# Substitutions in a minibinder for a Pseudomonas DUF3757 protein

The binder covers a surface of strand, helix and loop on its target, a DUF3757 domain-containing protein from Pseudomonas. Every structure and binding effect here comes from computation, not measurement.

Target sequence: MRKGSIGLVSAISLILSFSASAGPSWISLDETKDGLKWEAKPGSFEFSTNRNKVSVAVIAGRVVNSKTSDIALYKWYVSAADCSKKMGKLVSLGVDGEYQFDNDFMYGSGSVASSVAEFICAVADNNIKKAEGKSL

Starting binder, 68 residues: QEEEEEEEEFRRLAAEFRRAVRANGSPRARSLLESLESMLEFREEQGGISYEYLIRFARRLLRKARAA

The two are predicted to dock like this:
Amino acid sequence: MRKGSIGLVSAISLILSFSASAGPSWISLDETKDGLKWEAKPGSFEFSTNRNKVSVAVIAGRVVNSKTSDIALYKWYVSAADCSKKMGKLVSLGVDGEYQFDNDFMYGSGSVASSVAEFICAVADNNIKKAEGKSL
Amino acid sequence: QEEEEEEEEFRRLAAEFRRAVRANGSPRARSLLESLESMLEFREEQGGISYEYLIRFARRLLRKARAA
């Protein structure tokens, strides 16, 4: 909850006013050897388009330094095309939507970027199947 | 039923993971097991991912835990 440099704390207060007491814990996706935990915010998944009209799958996330408790907040996205190819770019944005960096990913490589991208794409696939009625 | 088979496969893999960490797991291996439990909780509470994905996730983390 601390060290969100952009003041996300106030939105959390409002949610608590509606007695939504069982907000799920952050989802742990991977951890580097030096103790950086990469986590996704449950319920934050959305489909969107980027400024080039490319369809993207987006999730809110954070990186927690387990030694210092420092937290960096991000939005992560993968294009629909890259999800289909199982390789491409994981893009990291700041909470303001400003590009920070990107990383190559490939399914099965074991990199942190691949762990995050595979999760995003798995959630996207599940949402597509639900929208098409295949799971229902 | 394919989903029932996938659920059973995941249960076997998770049990293998828990045994590996319980015996002599490093702090990193224990942390990776916590990540598996976190992802399983997400699946059980919100249904946002398939057992097929959960199996792939568990295999990846078990590999890392054994190398830790």

The binder's second helix runs along the target strand around S28 and E31, while its third reaches the target helix bearing S115, E118 and F119. Each design is made from, and compared with, the best so far, called the parent sequence.

## Design 1: L to A at position 32, K to M at position 64

Binder L32 grazes target D30, while K64 forms a salt bridge with D30 and hydrogen-bonds to the target's G110 backbone. Would dropping this pair from a test panel mean missing a better binder?

Prediction: No, binding declines sharply. Neither new residue holds a steady contact, and binder R60 loses its salt bridge to target E118. Removing the charge beside D30 may contribute.

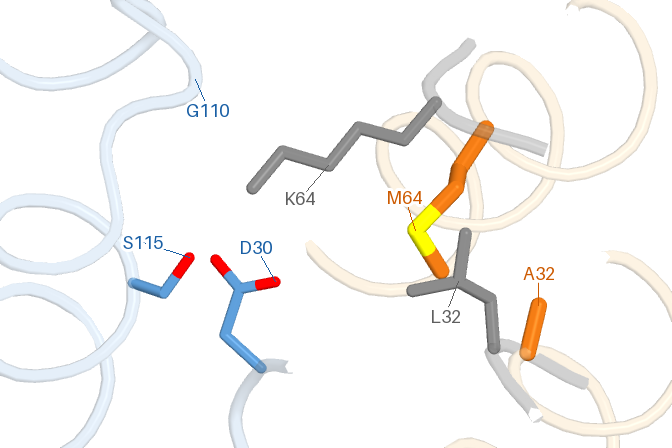
K64M and L32A near target D30, G110 and S115, with old side chains gray, new ones orange and target residues blue. The close-ups each come from a single predicted structure, whose polar contacts are dashed; the discussion ignores those that don't recur across predictions.

## Design 2: R to Y at position 28, S to Q at position 38

In the second helix, R28 hydrogen-bonds to the backbone of target E31 and T32 and touches K33. Binder S38 bonds to the backbone of target W26 and S28. Does this pair make the association less stable?

Prediction: No, it becomes more stable. Y28 keeps the E31 bond and lies against target E31, T32 and K33, while Q38 keeps its bonds and reaches target I27. Broader packing along the strand is a plausible reason. Both substitutions enter the parent sequence.

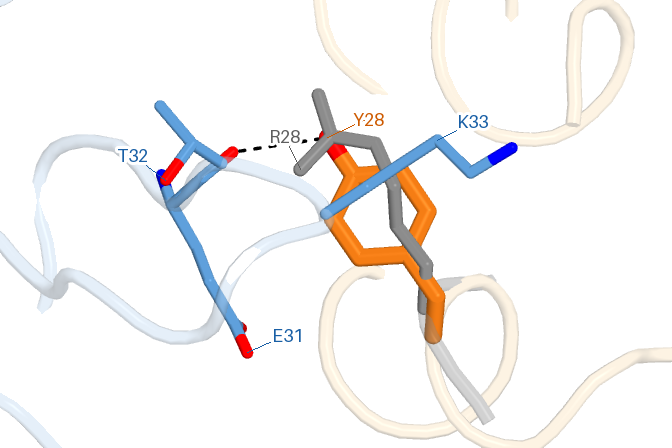
R28Y beside target E31, T32 and K33.

## Design 3: R to M at position 56, K to Y at position 64

In the third helix, R56 rests on target Y107 and pairs with E118. K64 pairs with target D30 and bonds to the E31 backbone. Do these substitutions make a weaker binder?

Prediction: Yes, much weaker. M56 still touches Y107 and Y64 hydrogen-bonds to D30, but their salt bridges are gone. These acidic target residues probably prefer positive partners.

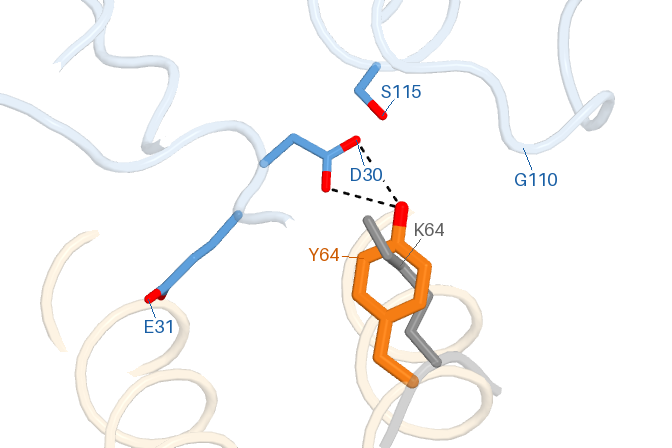
K64Y near target D30, E31, G110 and S115.

## Design 4: Y to L at position 28, S to M at position 31

Binder Y28 covers target E31 to K33, and binder S31 hydrogen-bonds to E31. Is this pair favourable or unfavourable for binding?

Prediction: Strongly unfavourable. L28 only brushes E31, and M31 lies against target S28 and K37. Neither side chain can hydrogen-bond, which probably suits this polar stretch poorly.

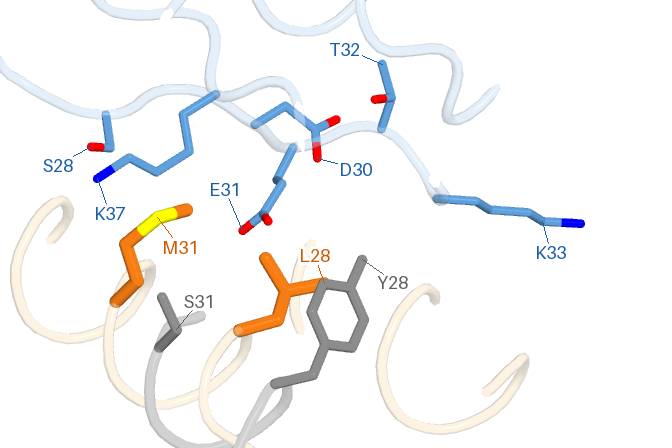
S31M and Y28L beside target S28, K37 and D30 to K33.

## Design 5: Y to S at position 28, F to V at position 57

Binder Y28 lies along the target strand, and F57, in the third helix, rests on target L29. Would skipping this design mean overlooking a better binder?

Prediction: No, binding falls steeply. No reliable pose emerges, so new contacts cannot be described. Shrinking both aromatic residues may remove too much packing surface.

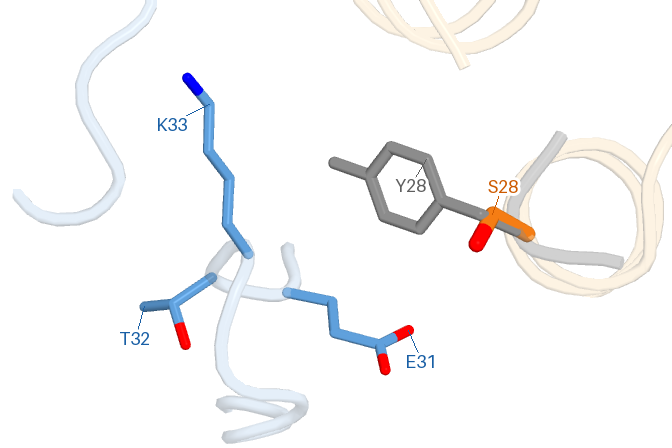
Y28S with target E31, T32 and K33.

## Design 6: S to I at position 31, L to A at position 32

Binder S31 hydrogen-bonds to target E31, which L32 lightly touches. Does this pair destabilize the complex?

Prediction: Yes, greatly. I31 only skims E31, A32 has no lasting contact, and binder Y28 loses its hold on target E31 and T32. The serine hydroxyl may help position this end of the helix.

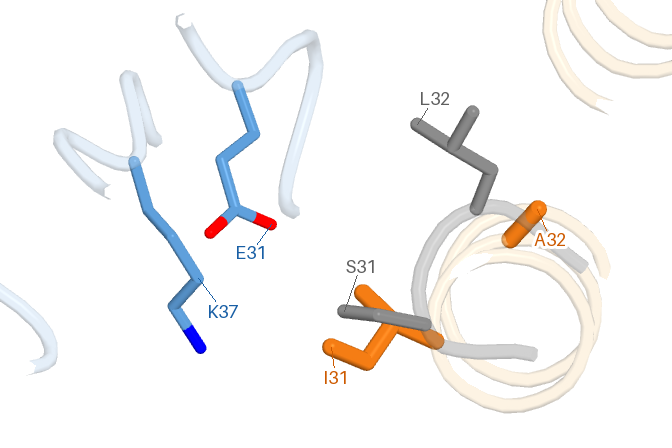
S31I and L32A near target E31 and K37.

## Design 7: G to Q at position 47, R to Y at position 60

Binder G47, in a loop, grazes target N126 and K130. R60 hydrogen-bonds to target S115 and forms a salt bridge with E118. Is the resulting binder weaker?

Prediction: Yes, far weaker, and its placement is uncertain. Tyrosine cannot supply arginine's charge, and glutamine may restrict the loop, so either could be responsible.

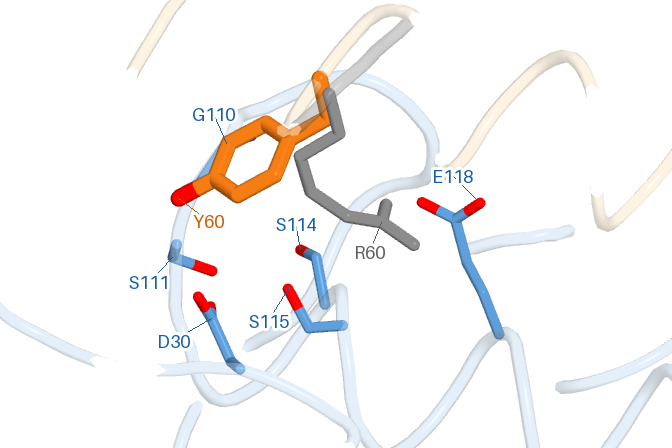
R60Y, laid onto the parent sequence's pose, near target D30, S115 and E118.

## Design 8: G to F at position 48, F to W at position 57

Binder G48 sits at the edge of target A122, V123 and N126, while F57 rests on target L29. State whether this pair helps or harms binding.

Prediction: It harms binding considerably. F48 lies against N126 and W57 bonds to the L29 backbone, but binder I49 leaves target A122 and K64 loses its bond to target E31. The larger rings may displace their neighbours.

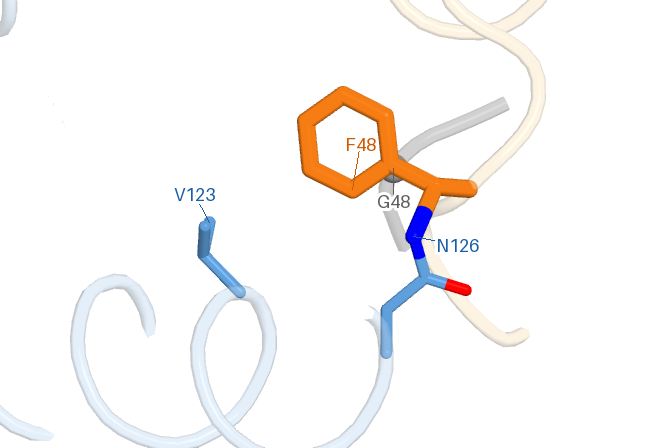
G48F beside target V123 and N126.

## Design 9: R to K at position 60, A to V at position 68

Binder R60 engages target S115 and E118, and the terminal A68 touches target K33. Would leaving this pair off the panel forfeit a better binder?

Prediction: No, it binds about the same, and the parent sequence stays. V68 still touches K33. K60 loses the E118 salt bridge but keeps S115 and bonds to the target's L29 backbone, which may compensate.

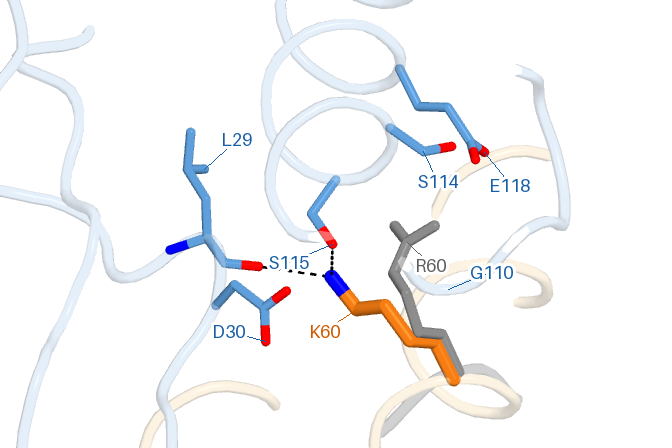
R60K among target L29, D30, S115 and E118.

## Design 10: Y to R at position 28, K to R at position 64

Binder Y28 packs along target E31 to K33, and K64 contacts target D30 and E31. Is the association less stable with two arginines?

Prediction: Yes, much less stable. R28 regains its original contacts but lacks the ring's packing on E31 and T32. R64 keeps the D30 salt bridge and bonds to the target's G110 backbone instead of E31. This suggests that the tyrosine matters, although the second substitution prevents a clean test.

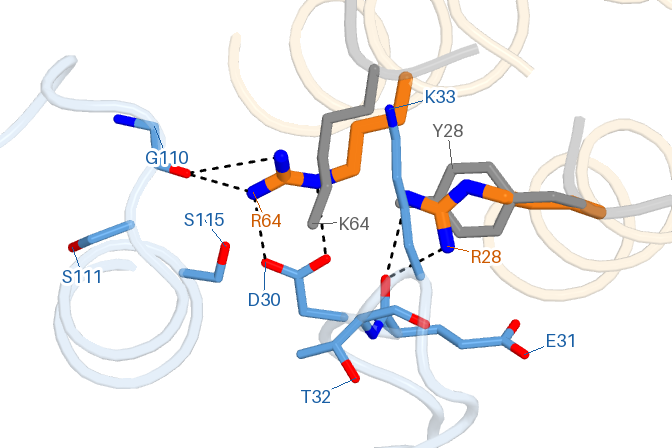
Y28R and K64R near target D30 to K33 and G110.

## Design 11: F to A at position 57, L to F at position 61

In the third helix, F57 contacts target L29, and L61 brushes target D30. Does this pair weaken binding?

Prediction: Yes, substantially. A57 makes no steady contact, F61 leans on D30, and binder Q38 and M39 slip off target I27. A ring beside aspartate is probably a poor replacement for one against leucine.

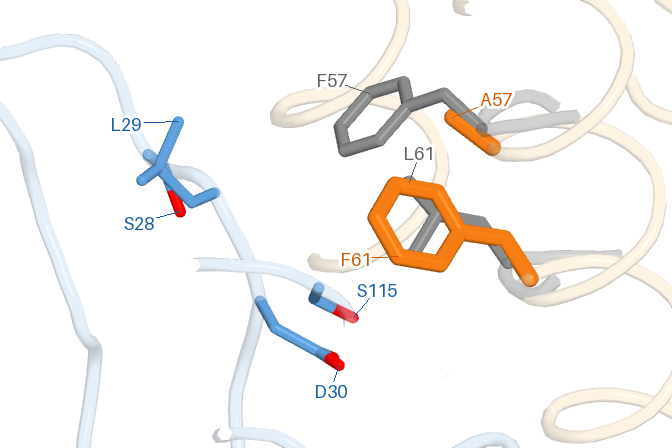
L61F and F57A near target S28, L29, D30 and S115.

## Design 12: Y to E at position 28, F to W at position 57

Binder Y28 bonds to the backbone of target E31, and F57 sits against target L29. Are these substitutions favourable or unfavourable?

Prediction: Very unfavourable. The binder shifts, leaving E28 without a stable partner and W57 bonded to the target's S28 backbone. Binder S31 and S35 lose hydrogen bonds to the strand. Repulsion between the new glutamate and target E31 may contribute.

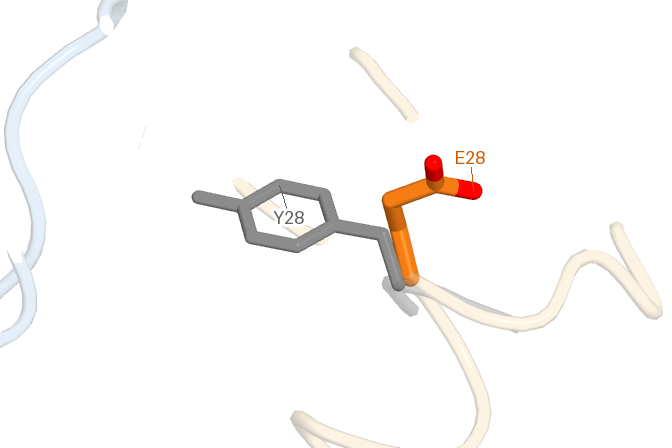
Y28E, with the old binder laid onto the new pose and no target residue close enough to draw.

## Design 13: Y to L at position 28, M to E at position 39

Binder Y28 covers target E31 to K33, while M39, in the second helix, nestles against target I27 and F119. Would discarding this design mean losing a better binder?

Prediction: No, binding drops sharply, and no dependable pose is found. Placing a charge against a hydrophobic patch is probably costly, as is giving up the tyrosine.

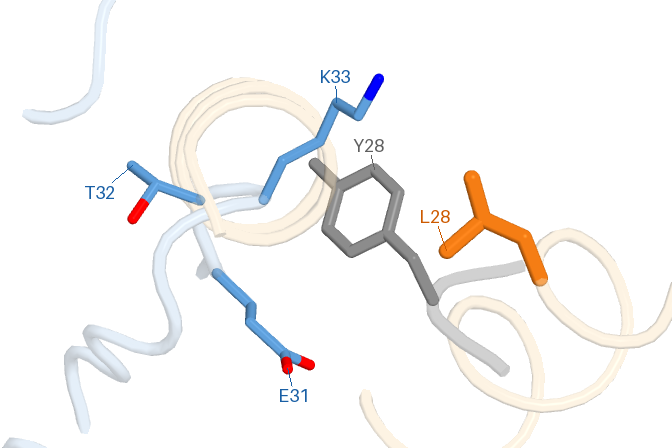
Y28L, laid onto the parent sequence's pose, beside target E31, T32 and K33.

## Design 14: M to Y at position 39, F to Q at position 57

Binder M39 and F57 together cover target I27, L29 and F119. Does this pair make the complex less stable?

Prediction: Yes, by a wide margin. Y39 keeps F119 but trades I27 for packing and a backbone bond at L29, while Q57 merely grazes target E118. The tyrosine apparently cannot replace the combined nonpolar cover.

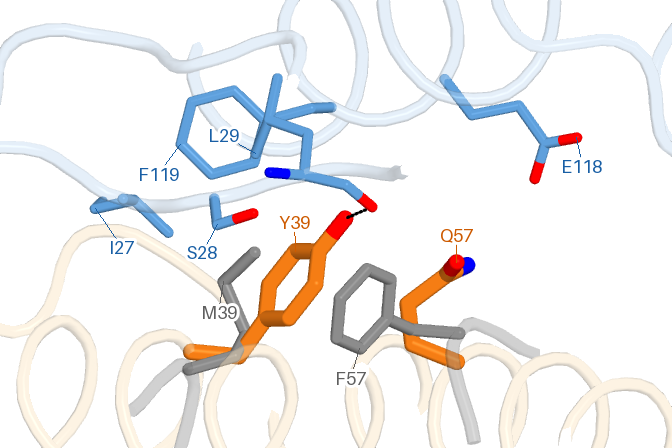
M39Y and F57Q near target I27, L29, E118 and F119.

## Design 15: F to W at position 42, G to L at position 48

Binder F42 packs against target I27, P42 and F119, and G48 skirts the target helix near N126. Do these substitutions give a weaker binder?

Prediction: No, binding is roughly unchanged, and the parent sequence stays. W42 keeps the same partners, and the L48 backbone bonds to N126. This hydrophobic patch seems to accept either ring.

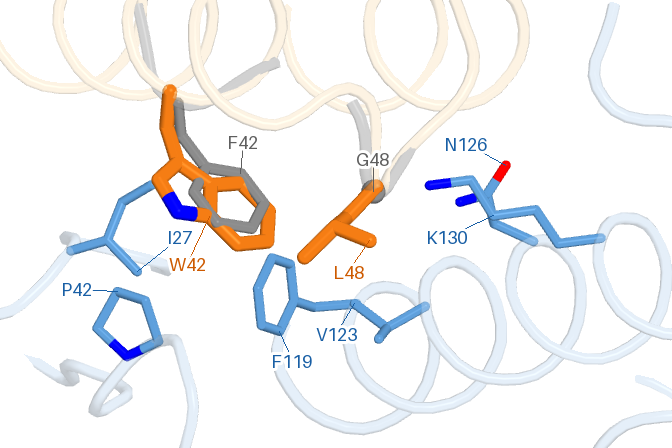
F42W and G48L near target I27, P42, F119 and N126.

## Design 16: V to A at position 21, R to S at position 43

Neither V21, in the binder's first helix, nor R43, in its second, touches the target consistently. State whether this pair is favourable or unfavourable.

Prediction: Favourable, and both substitutions are kept. The new residues make no steady contact either. Elsewhere, binder L32 and S35 engage target E31 and F42 reaches target V123, while Q38 and I49 give up contacts. The effect may be indirect, and the contacts do not clearly explain it.

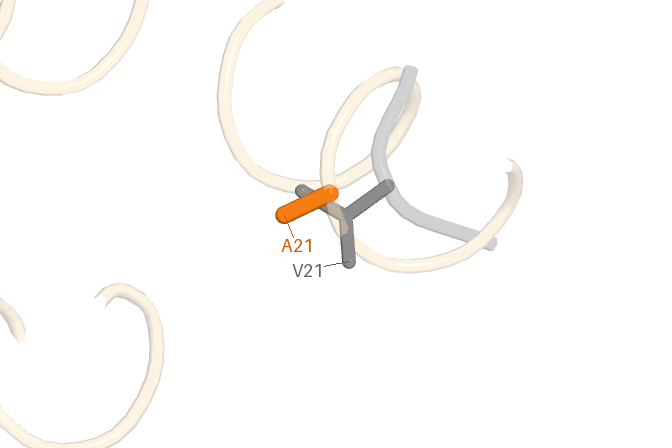
V21A, with no target residue close enough to draw.

## What the target wants from a binder

Design 16 is the best overall, with a confidently modelled interface and far better predicted binding than the start. It carries R to Y at position 28, S to Q at position 38, V to A at position 21 and R to S at position 43.

Final binder: QEEEEEEEEFRRLAAEFRRAARANGSPYARSLLESLEQMLEFSEEQGGISYEYLIRFARRLLRKARAA

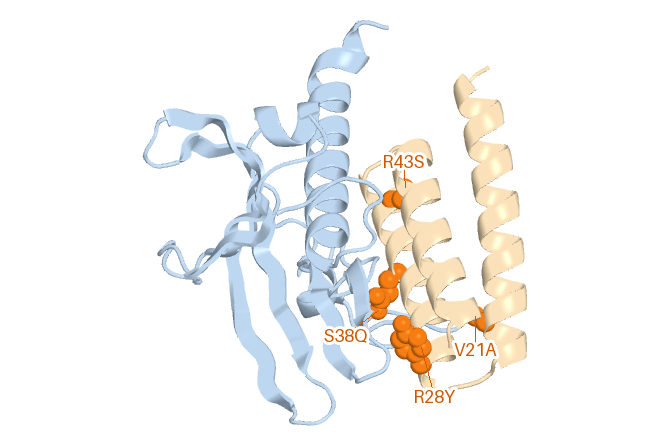
The final complex, with the target pale blue, the binder pale orange and side chains that differ from the start as orange spheres.

Because substitutions come in pairs, individual preferences remain inferences. Along the target strand, the predictions favour tyrosine at binder position 28, small hydroxyl side chains at 31 and 35, and a hydrogen-bonding residue at 38. Over target I27, L29 and F119, they favour methionine at 39, phenylalanine or tryptophan at 42, and phenylalanine at 57, with binder Y53 also covering the target helix.

Target E118 and D30 appear to want positive partners: arginine at binder position 56, arginine or lysine at 60, and lysine at 64. The predictions argue against removing those charges, replacing Y28 or F57, making position 31 hydrophobic, or putting an acid at 39.